# Designing a minibinder for a Streptomyces DUF4240 protein

The target is a DUF4240 domain-containing protein from Streptomyces.

Target sequence: MDVDRFWQLIETARASAATVGKPLDEVMVSLLAERPSQEILAYAARFDAVHDGLYRWDVWAAAYLMGGGCSDDSFIDFRAGVIALGREWYERTAADPDSLAGHPAVVAYRDEACSTRT

Starting minibinder: MEELLREGDRELDRIYPRLFSAFGITREEVRARYREILEVAEERGILERPEVAPYLLAGLYVVIKRKGLELPFPFSGRRREEARELVRAVLRR

In silico complex, binder last:
Amino acid sequence: MDVDRFWQLIETARASAATVGKPLDEVMVSLLAERPSQEILAYAARFDAVHDGLYRWDVWAAAYLMGGGCSDDSFIDFRAGVIALGREWYERTAADPDSLAGHPAVVAYRDEACSTRT
Amino acid sequence: MEELLREGDRELDRIYPRLFSAFGITREEVRARYREILEVAEERGILERPEVAPYLLAGLYVVIKRKGLELPFPFSGRRREEARELVRAVLRR
Repeated sequence: MDVDRFWQLIETARASAATVGKPLDEVMVSLLAERPSQEILAYAARFDAVHDGLYRWDVWAAAYLMGGGCSDDSFIDFRAGVIALGREWYERTAADPDSLAGHPAVVAYRDEACSTRT
Repeated sequence: MEELLREGDRELDRIYPRLFSAFGITREEVRARYREILEVAEERGILERPEVAPYLLAGLYVVIKRKGLELPFPFSGRRREEARELVRAVLRR
């Protein structure tokens, strides 16, 4: 799947989730449910590539210090959460992970994704 | 080992989170502990060609412990015991 189409789907789902007050993952499942299996697999492959693009020392170290901890397992969820924040925040994080530390919305998200809830 | 050292140096020189300054952590401290982690792993025959990020993070954790900071151990699952042994060995040096 083309990267621009991937982000178009993410941004569409984010807008819909905000409008109906539902979790992004539920909206994304609904958006993909009527698509051909080939398209669903192409989305999953692009998601994995975008997610792997944040598997970096500097991103993990930032998540760890900001969140007061971030295990290798929690880092999986942290990276998925950055994608859920949209293309702009994903690109900011990839370019400069420290930028996450100064943003109120990221602090709230950090508490949900990177904190050890167990 | 030499390729992992070179790759780790590149990561630290190119990408160094500014958050480290807030914790009083230097690039040189992390680099030194990362090297020690790799040395112990090689001596124990458990150094494979893994991703650089876990070894760098283990090095960071050793720096954190040496400074007396209270942050949790950053490994779980199958990596937890191996990483714990490496970190413990470096902390005792």

Every structure and binding outcome here is a computed prediction, with no experiment behind it.

## Helix 4 and the target's aromatic residues

Looking at the first trial, L57V in the binder's helix 4, the predicted binding verdict was favorable. The leucine had rested against the target's W60, while the valine touched both W60 and W57. A shorter, branched side chain may fit more easily beside these broad rings. This variant became the current lead.

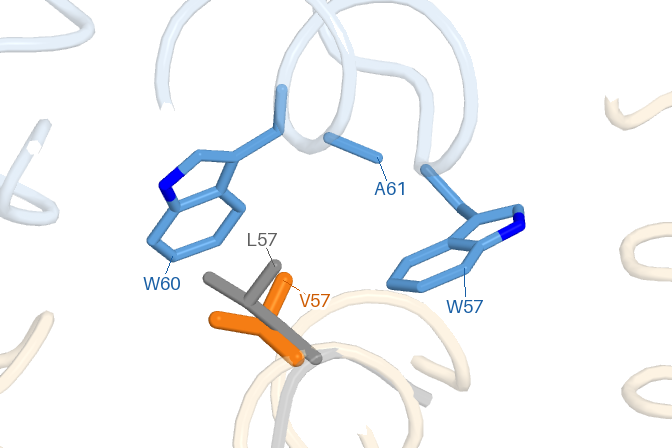
L57V near the target's W57, W60 and A61, with the old side chain in gray, the new one in orange and target residues in blue. Throughout, dashed lines are the polar contacts of just the one model drawn; the discussion ignores those that don't recur across predictions.

Binding under L60F/L71F was predicted to be severely impaired. The binder's L60 had packed against the target's W57, A61 and Y64, and its loop residue L71 against Y64 and G68. The variant could not be placed reliably on the target, so its contacts are unknown. Crowding by either new ring is plausible, and both leucines stayed.

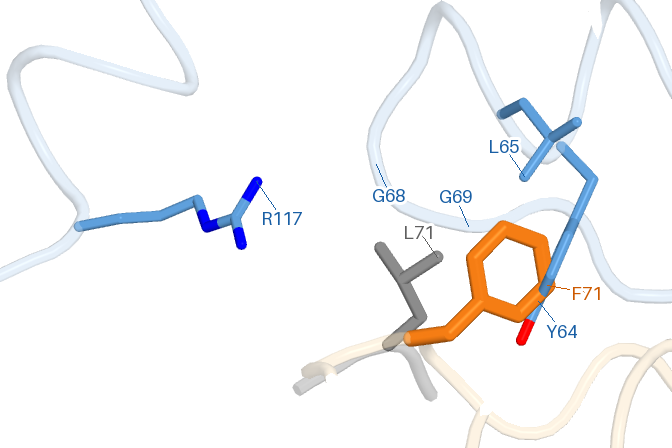
L71F laid onto the earlier design's pose, near the target's Y64, L65, G68 and G69.

## The loop into helix 2

Were the binder to take on Y16A/G59A, the expected result would be better binding. Its loop residue Y16 had lain against the target's D96, P97 and D98, whereas alanine only grazed A62 and D98. Position 59, in helix 4, made no lasting target contact either way. The binder's E11 and R14 gained backbone hydrogen bonds to the target's W57, and its R18 traded a salt bridge with D98 for a backbone bond. Losing the ring may have let the loop settle, or alanine may have steadied helix 4. Both substitutions were kept.

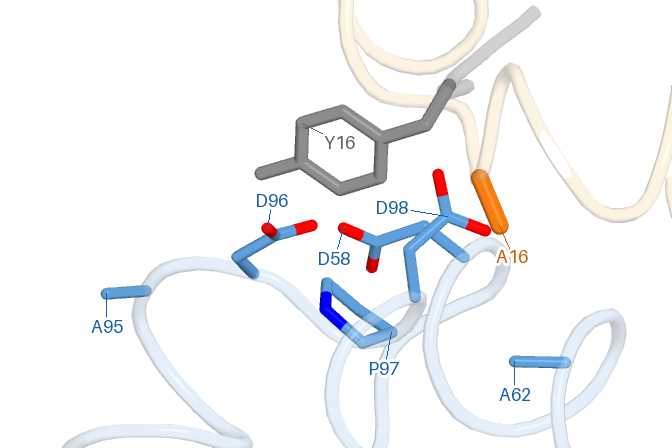
Y16A near the target's A62, D96, P97 and D98.

I15S/F20M was then predicted to outperform the current lead. The binder's I15 had scarcely reached the target, but serine hydrogen-bonded to D58 and, through its backbone, to W57, while the bonds from E11 and R14 disappeared. In helix 2, M20 retained the phenylalanine's contacts with the target's W57 and L65 but left A61. A small polar residue seems suited to this loop, though methionine's flexibility could also have helped. The pair was carried forward.

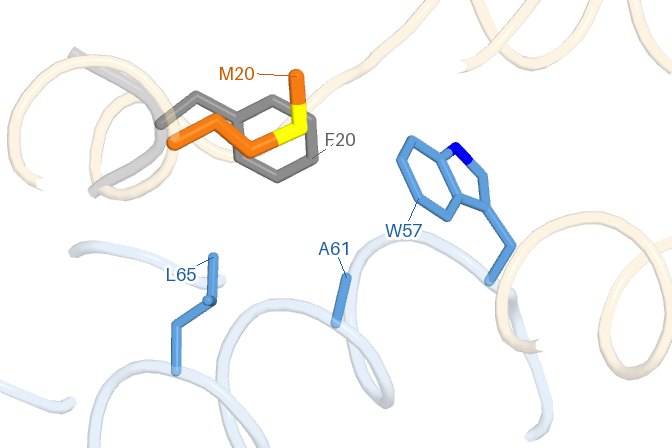
F20M near the target's W57, A61 and L65.

For P17D/P50I, the computed verdict on binding was favorable. At the start of binder helix 2, P17 had packed against the target's W57, D58, A61 and A62, while aspartate made a backbone hydrogen bond to D98 instead. Position 50, in a loop, had no steady target contact before or after. The binder's E11 and R14 bonded to the target's W57 again, and S15 left D58 and turned its side chain to W57. Replacing proline frees a backbone NH, which may explain the bond to D98. Both substitutions joined the current lead.

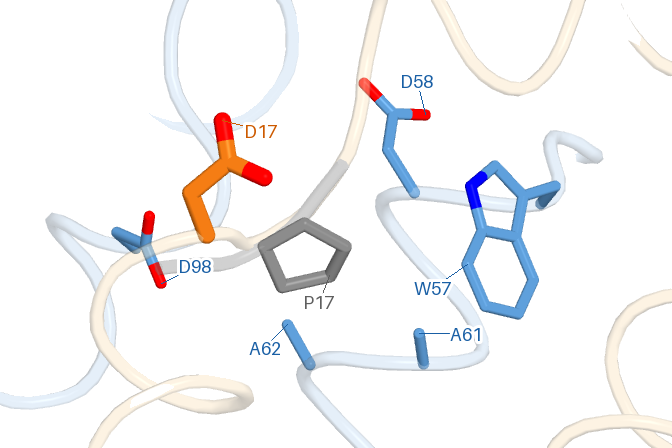
P17D near the target's W57, D58, A61, A62 and D98.

Binding under D17P/A53S was predicted to weaken. The restored proline lost the backbone bond to the target's D98, consistent with a role for that NH. In helix 4, serine touched the target's W57 as alanine had, but brought a polar group to a largely nonpolar contact. The binder's M20 and V57 also lost some packing. Either substitution could have been responsible, and neither was kept.

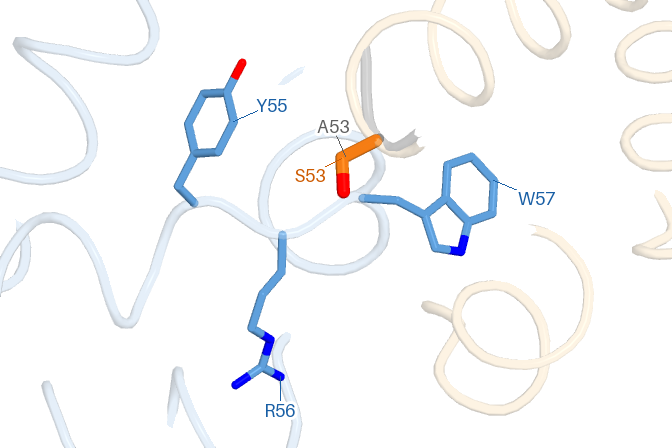
A53S near the target's Y55, R56 and W57.

## The hydrophobic faces of helices 2 and 4

With L19M, the expected result was essentially no change in binding. The binder's L19 packed against the target's A62, L65, M66 and D98 and made a backbone hydrogen bond to D98. Methionine preserved all of this and also reached A101, while the binder's S15 lost its packing on W57. The patch appears to accept either nonpolar side chain, and the current lead kept leucine.

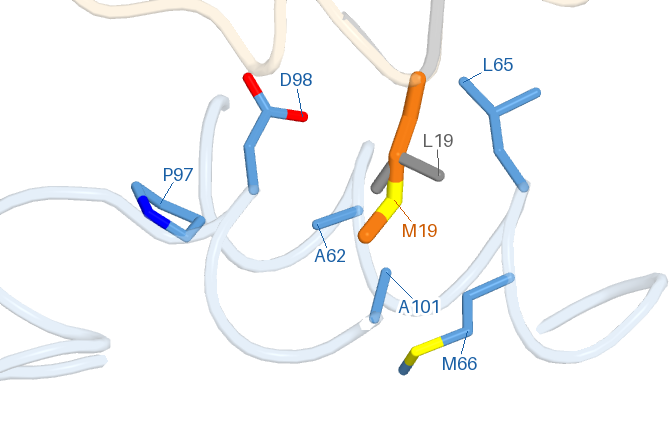
L19M near the target's A62, L65, M66, D98 and A101.

M20Y fell far below the current lead in predicted binding. Methionine had bridged the target's W57 and L65, but tyrosine hydrogen-bonded to W57 and lost L65. The preceding binder loop also gave up contacts at R14, S15 and A16. Since earlier leads had carried phenylalanine here, a ring alone is an incomplete explanation. The added hydroxyl may have been hard to house without disturbing its neighbors. Methionine stayed.

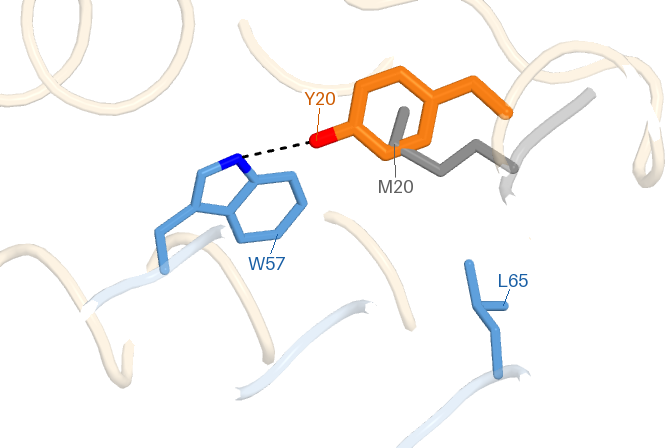
M20Y near the target's W57 and L65.

The predicted verdict on M20L/Y61W was neutral. Leucine spanned the target's W57 and L65 just as methionine had, suggesting that it could do the same nonpolar job. At binder position 61, in helix 4, tyrosine and tryptophan each only brushed the target's Y64. Some packing by the binder's S15, A53 and L60 was lost at no evident cost, and the current lead was unchanged.

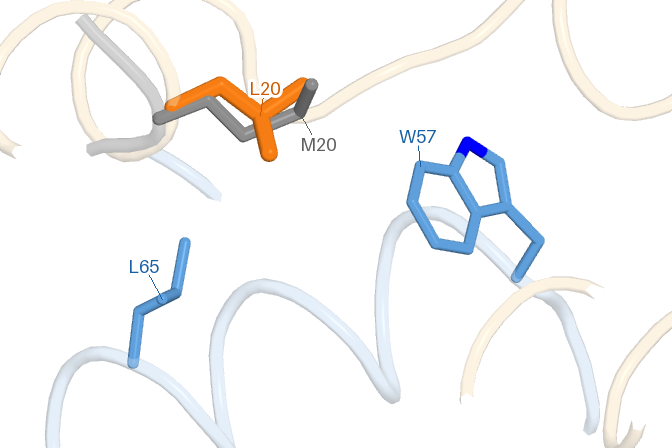
M20L near the target's W57 and L65.

Modelled binding under L56M/V57F was sharply impaired. In helix 4, M56 touched the target's W57 as leucine had, and F57 extended the valine's contacts to A61 and Y64. However, the binder's R14 and S15 lost their hydrogen bonds to the target's W57, and its P54 came off W60. The large ring may have wedged the surfaces apart, which would fit the earlier gain from shrinking position 57, although L56M could share the blame. The pair was dropped.

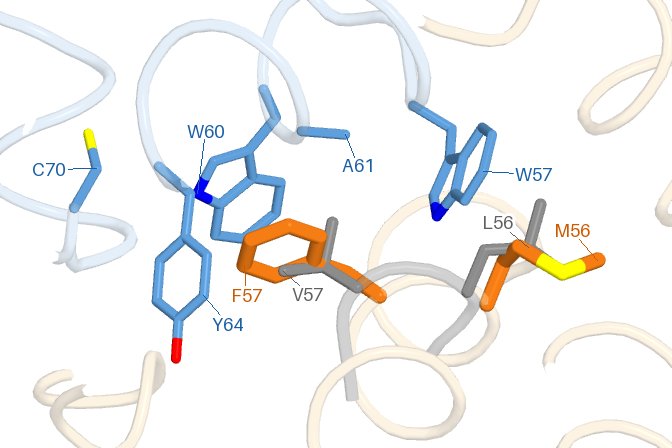
L56M/V57F near the target's W57, W60, A61 and Y64.

Were the binder to adopt L19K, the predicted result would be weaker binding. Lysine still touched the target's L65 and M66, but lost the leucine's contacts with A62 and D98, including the backbone bond. No salt bridge formed to compensate, and the binder's E11 moved close to the similarly charged D58 of the target. Given that methionine was tolerated, charge on this nonpolar patch was the likely problem. Leucine remained.

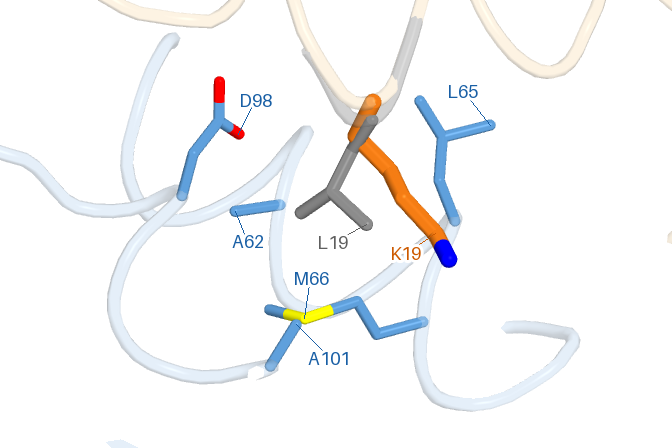
L19K near the target's A62, L65, M66 and D98.

M20I/I64L also trailed the current lead in predicted binding. Isoleucine at binder position 20 held the target's L65 but no longer reached W57, while the new leucine in helix 4 added L65 to the existing Y64 contact. The binder's R14 and S15 lost their bonds to W57, as R14 and E51 found the target's R56 and Y55, respectively. Isoleucine's branching near the backbone may suit position 20 poorly, but it was not tested alone. Neither substitution was retained.

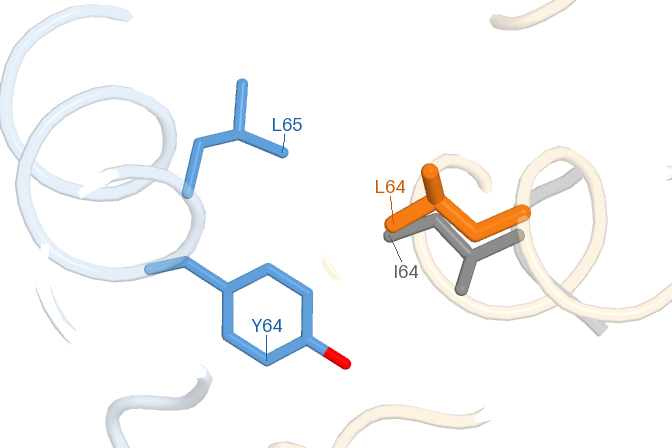
I64L near the target's Y64 and L65.

## The target's acidic patches

Looking at G77S, the predicted binding verdict was neutral. Glycine in this binder loop made a backbone hydrogen bond to the target's D72, and serine kept it while adding a side-chain bond. The binder's P74 meanwhile lost contact with the target's Y64. That loss may have offset the gain, or the new bond may have been worth little in competition with water. The current lead kept glycine.

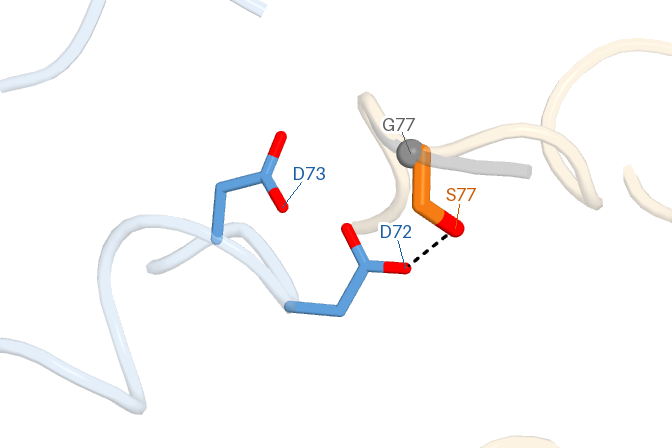
G77S near the target's D72 and D73.

Binding under R18E/F23L, both in helix 2, was predicted to suffer. The binder's R18 had formed salt bridges with the target's D96 and D98. Glutamate kept the backbone bond to D98 but put a negative charge beside it. The smaller L23 hardly reached the target's L65, where phenylalanine had packed, and the binder's R79 lost its salt bridge to D72. Both repulsion and thinner packing are plausible causes, and the pair was discarded.

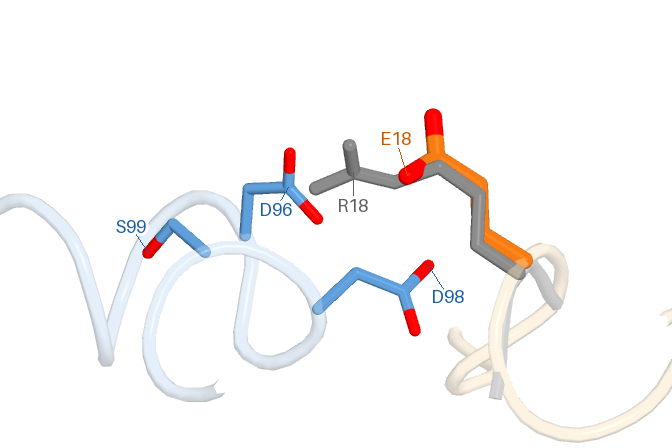
R18E near the target's D96, D98 and S99.

With G77A/R79K, binding was expected to stay about the same. Alanine lost the glycine's backbone bond to the target's D72. In binder helix 5, R79 had paired with D72, whereas lysine paired with D73 and the neighboring R80 took over D72. This acidic patch seems to accept positive charge in more than one arrangement. The current lead stood.

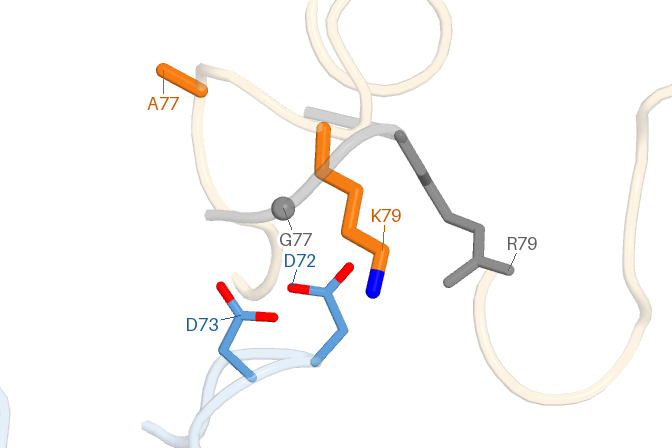
G77A/R79K near the target's D72 and D73, with the old binder laid onto the new pose.

## Helix 4 beside the target's W57

L56D/L60M was predicted to underperform the current lead by a wide margin. Both binder leucines had packed against the target's W57, with L60 also touching A61 and Y64. No trustworthy bound arrangement emerged, so there were no new contacts to inspect. Burying an aspartate against a tryptophan would probably be costly, though L60M may have contributed too. Both leucines stayed.

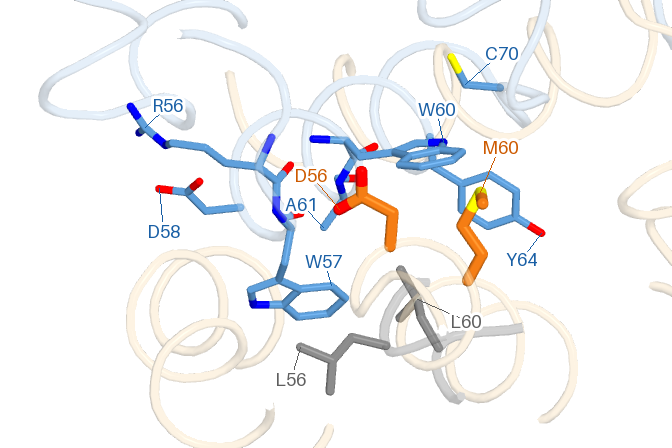
L56D/L60M laid onto the earlier design's pose, near the target's W57, A61 and Y64.

## The whole interface

The best design overall came from the fifth trial and carried I15S/Y16A/P17D/F20M/P50I/L57V/G59A. Its modelled interface was confident, and its predicted binding was far better than that of the starting design.

Final sequence: MEELLREGDRELDRSADRLMSAFGITREEVRARYREILEVAEERGILERIEVAPYLVAALYVVIKRKGLELPFPFSGRRREEARELVRAVLRR

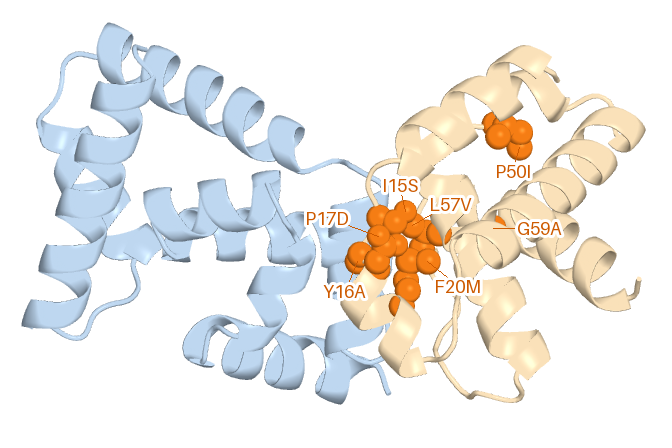
The final complex, with the target in pale blue, the binder in pale orange and side chains that differ from the start as orange spheres.

## What this target wants

The predictions favor a close nonpolar fit around the target's W57, W60, Y64 and L65. On binder helix 4, that means compact valine at 57 and leucines at 56 and 60. On helix 2, it means leucine or methionine at 19 and 20, with F23 covering the target's L65.

Around that core, they favor small residues at binder positions 15 and 16 and a free backbone NH at 17, although each arrived with another substitution. Hydrogen bonds from the binder's R14 and S15 to the target's W57 are worth watching, since several weaker designs lost one or both. Positive charge suits the acidic patches, with binder R18 facing D96 and D98, and arginine or lysine at 79 facing D72 or D73. The binder loop from 71 to 77 adds packing on the target's Y64 and hydrogen bonds to D72 and D73.

The clearest things to avoid are lysine at binder position 19 and tyrosine at 20, each tested alone. Paired substitutions also argue against aromatic rings at 57, 60 or 71 and acidic residues at 18 or 56. Extra contacts did not reliably improve predicted binding, so a new side chain should be judged by what its neighbors lose as well as by what it gains.